Nanobody substitutions against a DsrE family protein from Imperialibacter

Target: MEHRIVIQVEHYGSGLTARLADMQADLGAANIEVVLHGEAVRALIGDVQLPLVNSIIACQRALRSQQIDPEQLPAGVQVVPSGLAQIVRRQTEGWAYLKL

Starting nanobody, numbered sequentially along the chain: QVQLQESGGGLVEAGGSLRLSCLGSGLTFRLFLMGWFRQAPGKEREFVASINPSDGSTNYADSVKGRFTISRDNAKNTVYLQMSSLKPEDTAVYYCAGVSRSGAQVWGQGTQVTVSS

Predicted structure:
Amino acid sequence: MEHRIVIQVEHYGSGLTARLADMQADLGAANIEVVLHGEAVRALIGDVQLPLVNSIIACQRALRSQQIDPEQLPAGVQVVPSGLAQIVRRQTEGWAYLKL
Amino acid sequence: QVQLQESGGGLVEAGGSLRLSCLGSGLTFRLFLMGWFRQAPGKEREFVASINPSDGSTNYADSVKGRFTISRDNAKNTVYLQMSSLKPEDTAVYYCAGVSRSGAQVWGQGTQVTVSS
């Protein structure tokens, strides 16, 4: 059975990628979507290592609030109008929810 | 440091097949969660498939399920992506990537796959 997990990230801590990779190694097959919102989107314009997951999503409202141009984002980051709405949609679709 | 090198890309007609290879060098390759990503012109890079180091379980993007198979050969430090029933929308640069439990990541430089209609 494949797990489907939406992960809310409000603060992109330095250990996030390691915590996620460790979880992935133990969990087995998983479809993982990481949603960055709030101040977490600021990590996208730094030298942060992005997690190796199925989908990385940035909240456009958060990008605007942090004055980040979507064109500054690294490859592999998708943008949605609202990160919170995306998290709700995934939970309505039956995805497990985590906040890291 | 681990390094990754993709190979096997090329031009193929719709309905055809290709096998991509990703050769790892350096540290113990088998301890990494390995995956394939792809990026089409003008689009964001997207996940294609992954293979878990602990139990070998696999995960696929919905768009490729049933058509693509990820596998690994620990003796050769190689991960494969067998692609079949190829469609023009599969045209992209395909990247191999891996991550260790400590969060260290490595990416290959990519191999072009072009599917003609």
């Amino acid at each position: 059975m494949e797990h489907r997990i939406v992960i809310q990230v409000e603060h992109y801590g330095s250990g996030l990628t390691a915590r996620l990779a460790d979880m992935q190694a133990d969990l087995g097959a998983a479809n993982i979507e990481v949603v960055l919102h709030g101040e977490a989107v600021r990590a996208l314009i730094g030298d942060v290592q992005l997690p190796l997951v199925n989908s990385i999503i940035a909240c456009q409202r958060a990008l605007r609030s942090q004055q980040i141009d979507p064109e500054q984002l690294p490859a592999g980051v998708q943008v949605v109008p609202s990160g919170l709405a995306q998290i709700v949609r995934r939970q309505t679709e039956g995805w497990a929810y985590l906040k890291l | 440091q681990v390094q990754l090198q993709e190979s096997g890309g090329g031009l193929v007609e719709a309905g055809g097949s290709l096998r991509l290879s990703c050769l790892g060098s350096g540290l113990t390759f088998r301890l990494f969660l390995m995956g394939w990503f792809r990026q089409a012109p003008g689009k964001e890079r997207e996940f294609v498939a992954s293979i878990n180091p602990s139990d070998g379980s696999t995960n696929y993007a919905d768009s490729v399920k049933g058509r693509f198979t990820i596998s690994r050969d620990n003796a050769k430090n190689t991960v494969y992506l067998q692609m079949s029933s190829l469609k023009p929308e599969d045209t992209a640069v395909y990247y191999c990537a891996g991550v260790s439990r400590s969060g260290a990541q490595v990416w290959g430089q990519g191999t072009q796959v072009t599917v003609s209609s």

Every structure and every effect on binding described here is computed rather than measured.

1. Is S54M an upgrade? Yes, a predicted upgrade, and it becomes the baseline. In the binder's CDR2, Ser54 hydrogen-bonds to the backbone of the target's helical Ala25, whereas methionine packs against that alanine. The binder's Asn52 picks up the backbone bond, and its Glu44 gains one to target Gly76. The gain plausibly comes from adding nonpolar contact while Ala25 keeps a polar partner.

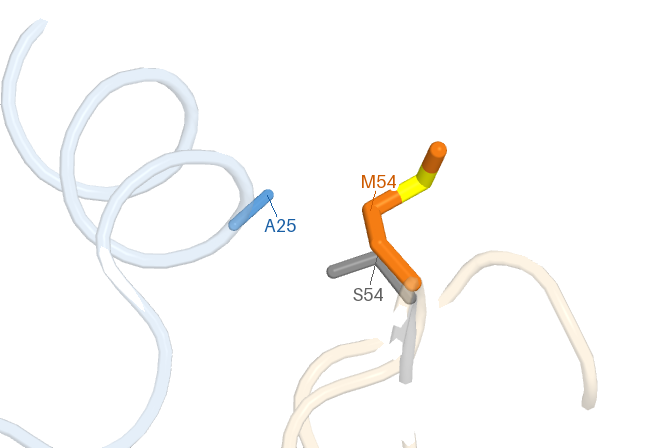
S54M beside target Ala25, with the old side chain gray, the new one orange and target residues blue. Here and below, any dashes link polar atoms that lie close in one sampled model; the text goes by what most predictions agree on, which may be fewer bonds.

2. Is the N52L variant a weaker or stronger partner for the target? Much weaker, the prediction suggests. CDR2's Asn52 hydrogen-bonds to the backbone of target Gln24 and Ala25 and rests against Ala25 and Gly28. Leucine is similar in size but cannot make those bonds, which may be why no reliable binding arrangement emerges.

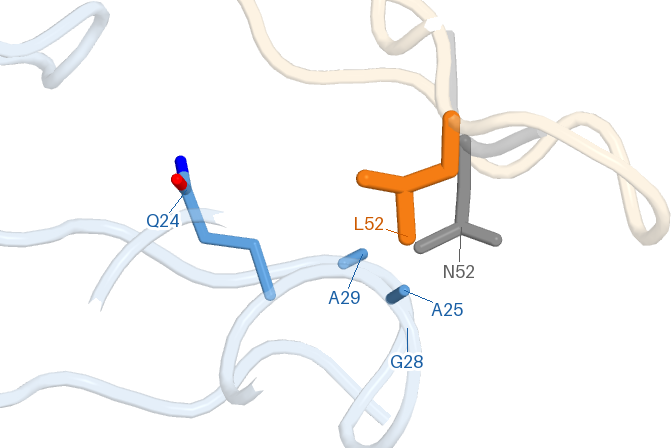
N52L with target Gln24, Ala25, Gly28 and Ala29.

3. Is this binder improved by N52F? It appears not; predicted binding is about the same, and Asn52 stays. Phenylalanine also forfeits the backbone bonds, but the binder docks differently, with the ring against target Thr17 and Ala21. That packing may compensate, though in a different interface.

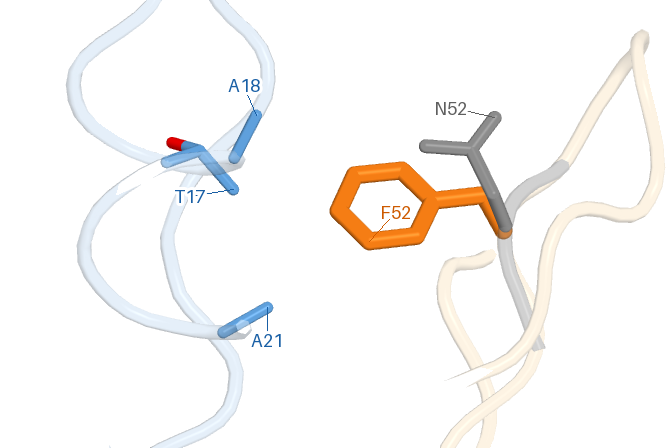
N52F with target Thr17, Ala18 and Ala21, the old binder superposed on the new pose.

4. Does L33E favour or disfavour binding? It strongly disfavours predicted binding. Leu33, in CDR1, lies against target Gln24, and with glutamate the complex cannot be modelled with confidence. Burying a charge where a hydrocarbon side chain sat is a likely cost.

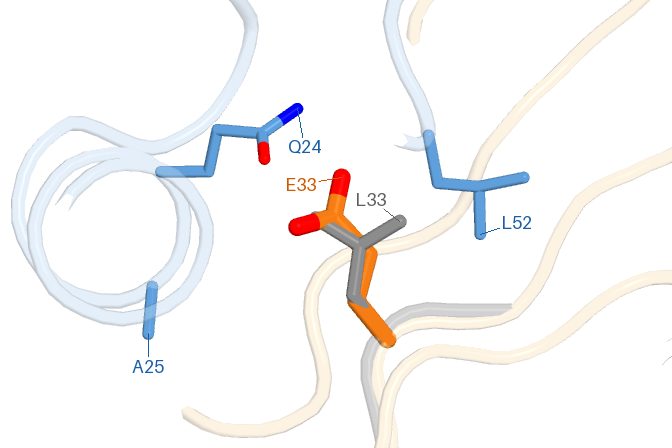
L33E overlaid on the earlier pose, with target Gln24, Ala25 and Leu52.

5. Would you keep the G103T variant or drop it? Drop it; predicted binding suffers badly. CDR3's Gly103 only grazes target Thr17 and Ala18, yet threonine leaves no dependable docking. The loop may need glycine's small size or backbone freedom.

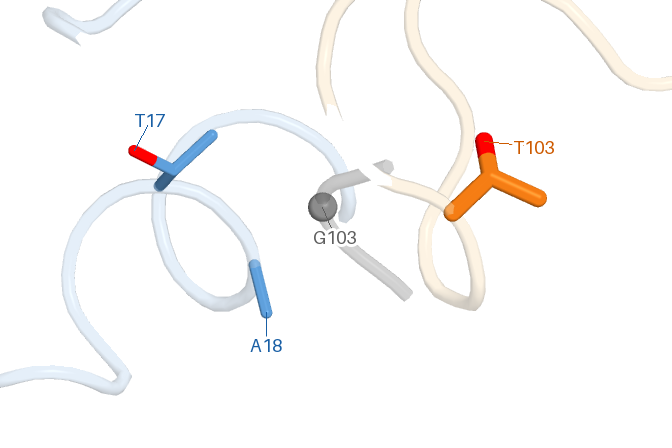
G103T overlaid on the earlier pose, with target Thr17 and Ala18.

6. Is G103F an upgrade? No, a predicted downgrade. The binder settles differently, and position 103 trades its faint contact with target Thr17 and Ala18 for equally faint contact with Leu50 and Pro74. The ring seems to unsettle the original fit without finding a pocket.

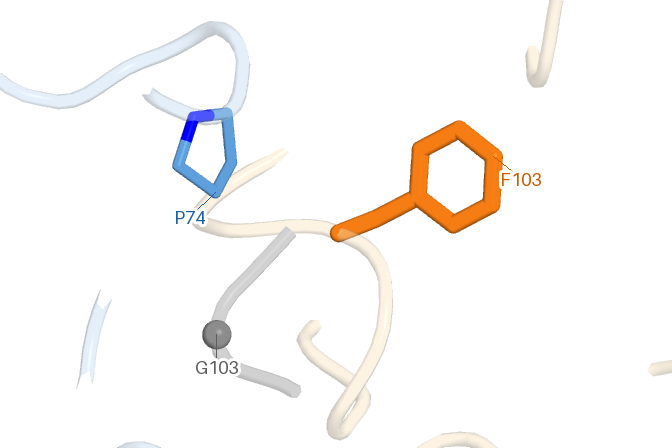
G103F near target Pro74, the old binder superposed on the new pose.

7. Is the variant with L33P, V99P, A104Q and Q105L a weaker or stronger partner? Far weaker in the prediction, with no trustworthy pose. In the baseline, Leu33 contacts target Gln24, and CDR3's Val99 contacts target Ala21 and Leu52. The binder's Ala104 has no steady partner, while its Gln105 lies against target Gln49 and bonds to the Leu50 backbone. Two prolines could distort the loops, but no single substitution can be blamed.

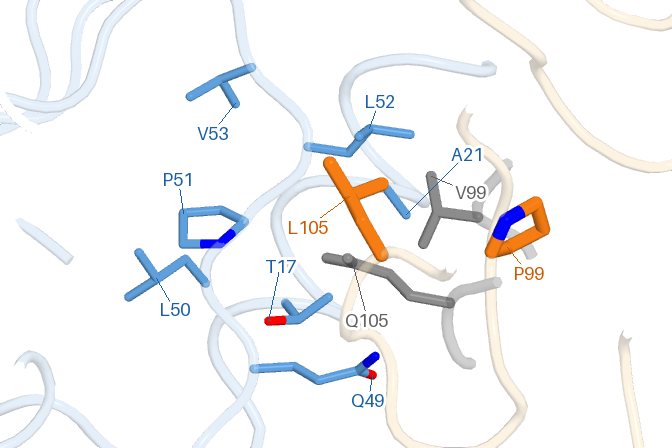
Q105L and V99P overlaid on the earlier pose, with target Thr17, Ala21 and Gln49 through Val53.

8. Is this binder improved by S102W? It appears not; predicted binding worsens sharply. Ser102 in CDR3 just brushes target Ala18. With tryptophan the binder shifts and the new side chain finds no lasting contact, suggesting that its bulk is hard to accommodate.

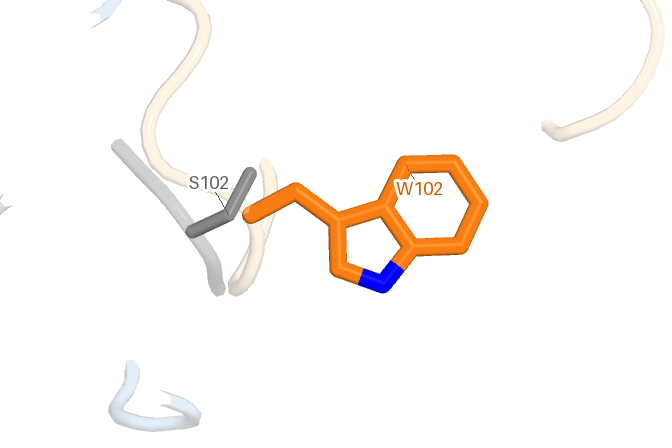
S102W, the old binder superposed on the new pose, with no target residue near enough to draw.

9. Comment on whether N52Y, N59A, A97L and G98P together favour or disfavour binding. They heavily disfavour it in the prediction, leaving no credible complex. In CDR2, they remove Asn52's bonds to the target helix and Asn59's bonds to target Glu2 and Asn54. In CDR3, they enlarge Ala97, which packs against target Leu52, and stiffen Gly98, which skims it. Any of these could contribute.

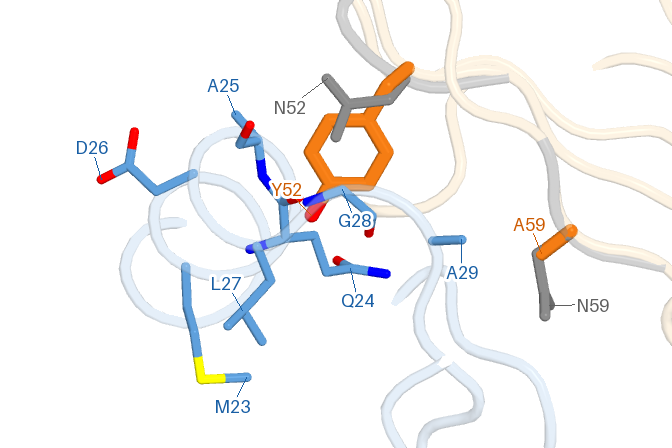
N52Y and N59A overlaid on the earlier pose, with target Met23 through Ala29.

10. Would you keep the G98A variant or drop it? Drop it; predicted binding falls steeply. Like glycine, alanine makes only glancing contact with target Leu52. The binder's Gln105 gains packing on that leucine, while its Glu44 loses the bond to target Gly76. These small changes do not explain so large a loss.

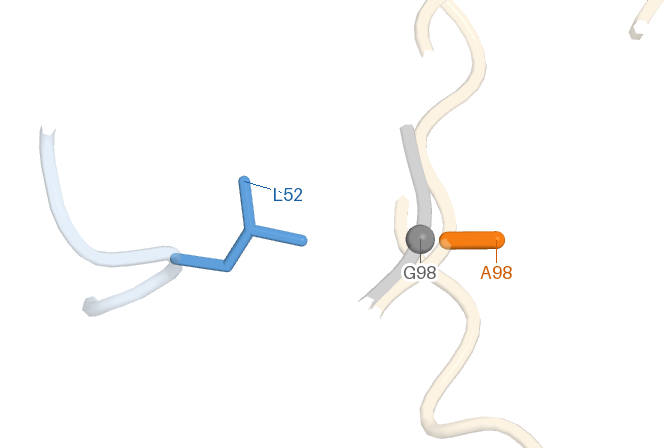
G98A beside target Leu52.

11. Is N59T an upgrade? Yes, a predicted upgrade, and the new baseline. Asn59 hydrogen-bonds to target Glu2 and Asn54; threonine keeps the bond to Asn54 and packs against Glu2, Ala29 and Ala30, where its methyl group may suit the alanines. The binder's Arg101 also gains packing on target Asp22. These gains seem to outweigh losing the binder's Lys65 salt bridge to target Glu2 and its Glu44 bond to target Gly76.

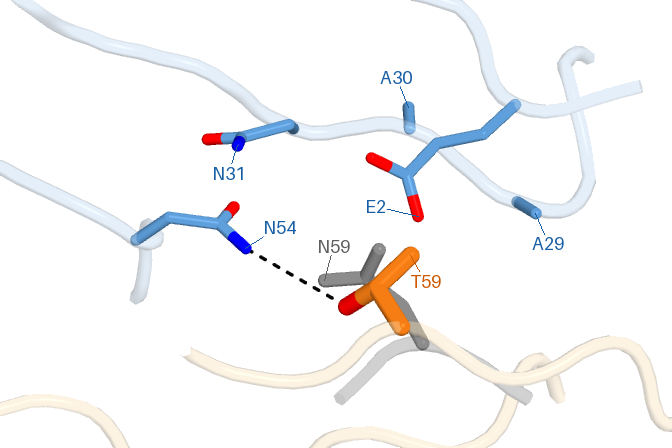
N59T with target Glu2, Ala29, Ala30, Asn31 and Asn54.

12. Is the T58Y variant a weaker or stronger partner? Much weaker, by prediction. Thr58 in CDR2 has only marginal contact with target Glu2 and Ala29, yet with tyrosine no convincing complex forms. The contacts offer no clear reason.

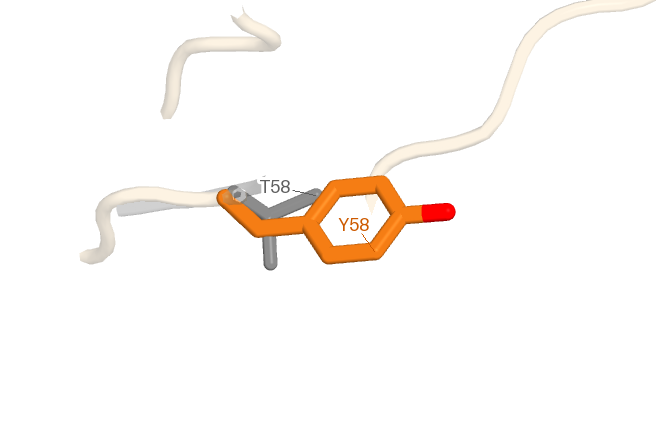
T58Y overlaid on the earlier pose, with no target residue near enough to draw.

13. Is this binder improved by G103I? It appears not; predicted binding worsens. Gly103 lightly meets target Thr17, Ala18 and Gln49, while isoleucine, in a different pose, only brushes Pro74 and Ala75. As with threonine and phenylalanine, adding a side chain seems incompatible with the original fit.

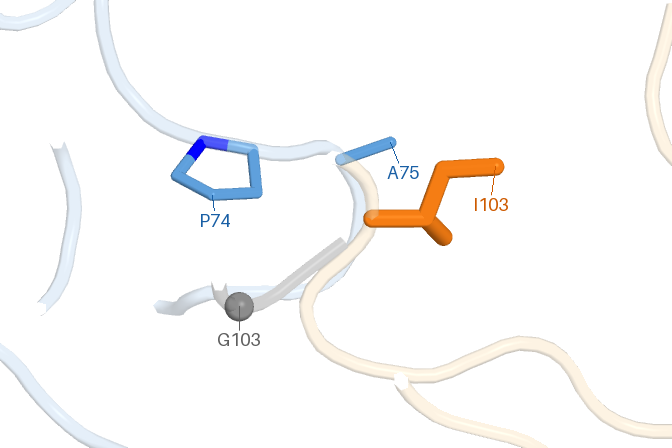
G103I with target Pro74 and Ala75, the old binder superposed on the new pose.

14. Does V99Q favour or disfavour binding? It favours predicted binding and joins the baseline. Glutamine preserves valine's packing against target Ala21 and Leu52, and its amide adds hydrogen bonds to Gln24 and the Leu52 backbone. Linking the target's helix and loop in this way probably helps. The binder's Arg101 also gains a backbone-to-backbone bond with target Asp22, although its Leu33 loses contact with target Gln24.

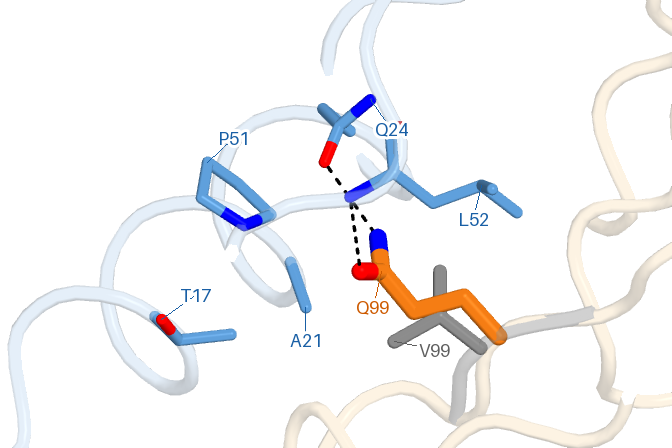
V99Q with target Thr17, Ala21, Gln24, Pro51 and Leu52.

15. Would you keep or drop the variant with N52D, T59V, S100E and R101H? Drop it; predicted binding suffers greatly. The binder docks differently, and its Asp52 has none of asparagine's steady contacts. Position 59 moves from target Glu2, Ala30 and Asn31 to Ala21 and Ala25, and position 100 grazes Gln49 instead of Ala21. Arg101's salt bridges to target Asp22 and Asp26 vanish, with histidine meeting Asp47, Val48 and Gln49 instead. Making the binder more negative opposite an acidic helix is a plausible cause, but the substitutions cannot be separated.

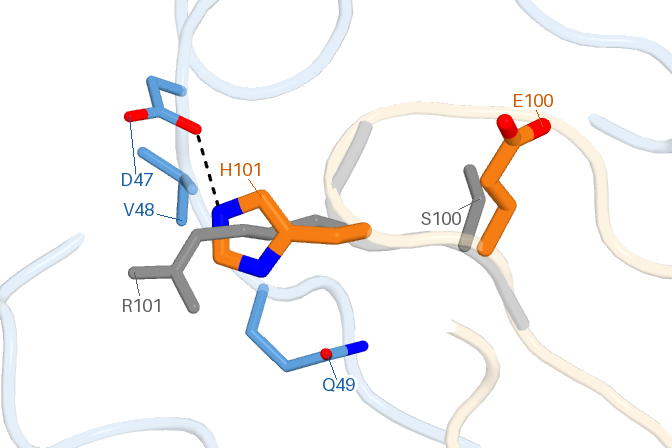
R101H and S100E with target Asp47, Val48 and Gln49, the old binder superposed on the new pose.

16. Is the combination of T59N, S102D, A104L and Q105V an upgrade? Yes, a predicted upgrade, and all four are kept. Position 59 gives up threonine's contacts with target Glu2, Ala30 and Asn31 and regains asparagine's bonds to Glu2 and Asn54. The binder's Asp102 and Leu104 remain peripheral, skimming target Ala18 and Gln49 respectively. Val105 loses glutamine's contacts with target Leu50 and Leu52, but still packs against Gln49 and forms a backbone hydrogen bond to it. No one substitution can take the credit, and the return to asparagine need not itself be helpful.

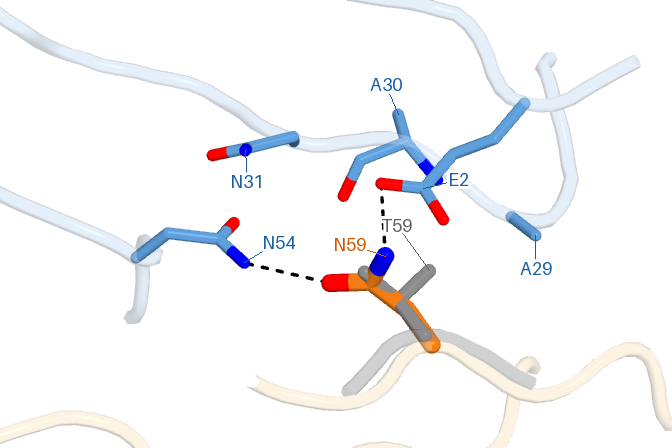
T59N with target Glu2, Ala29, Ala30, Asn31 and Asn54.

The best design carries S54M, V99Q, S102D, A104L and Q105V. It has a confidently modelled interface and is predicted to bind far better than the starting nanobody.

Final sequence: QVQLQESGGGLVEAGGSLRLSCLGSGLTFRLFLMGWFRQAPGKEREFVASINPMDGSTNYADSVKGRFTISRDNAKNTVYLQMSSLKPEDTAVYYCAGQSRDGLVVWGQGTQVTVSS

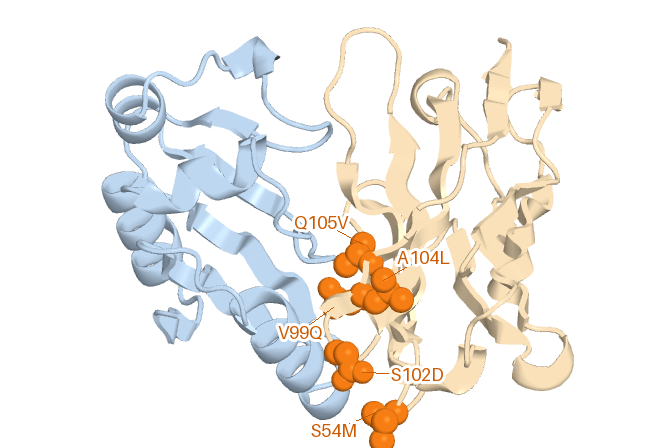
The final complex, with the target pale blue, the binder pale orange and side chains that differ from the start as orange spheres.

The predictions favour a binder that grips both the target's helix around Ala21 to Asp26 and its loop from Gln49 to Asn54. On the helix, they favour backbone hydrogen bonds from binder Asn52, nonpolar packing from Met54 and a positive Arg101 facing the two aspartates. The target's Leu52 calls for a hydrophobic surround, supplied by binder Leu33, Phe37, Ala97 and Trp107, while binder Gln99 both packs and hydrogen-bonds between helix and loop. Position 59 suits a small polar residue, asparagine or threonine, near target Glu2 and Asn54, and binder Val105 holds target Gln49.

The predictions argue against a negative charge at binder position 33, leucine at 52, large aromatics at 58 or 102, and replacing Gly98 or Gly103. Those glycines make little contact, yet every replacement tried is predicted to weaken binding.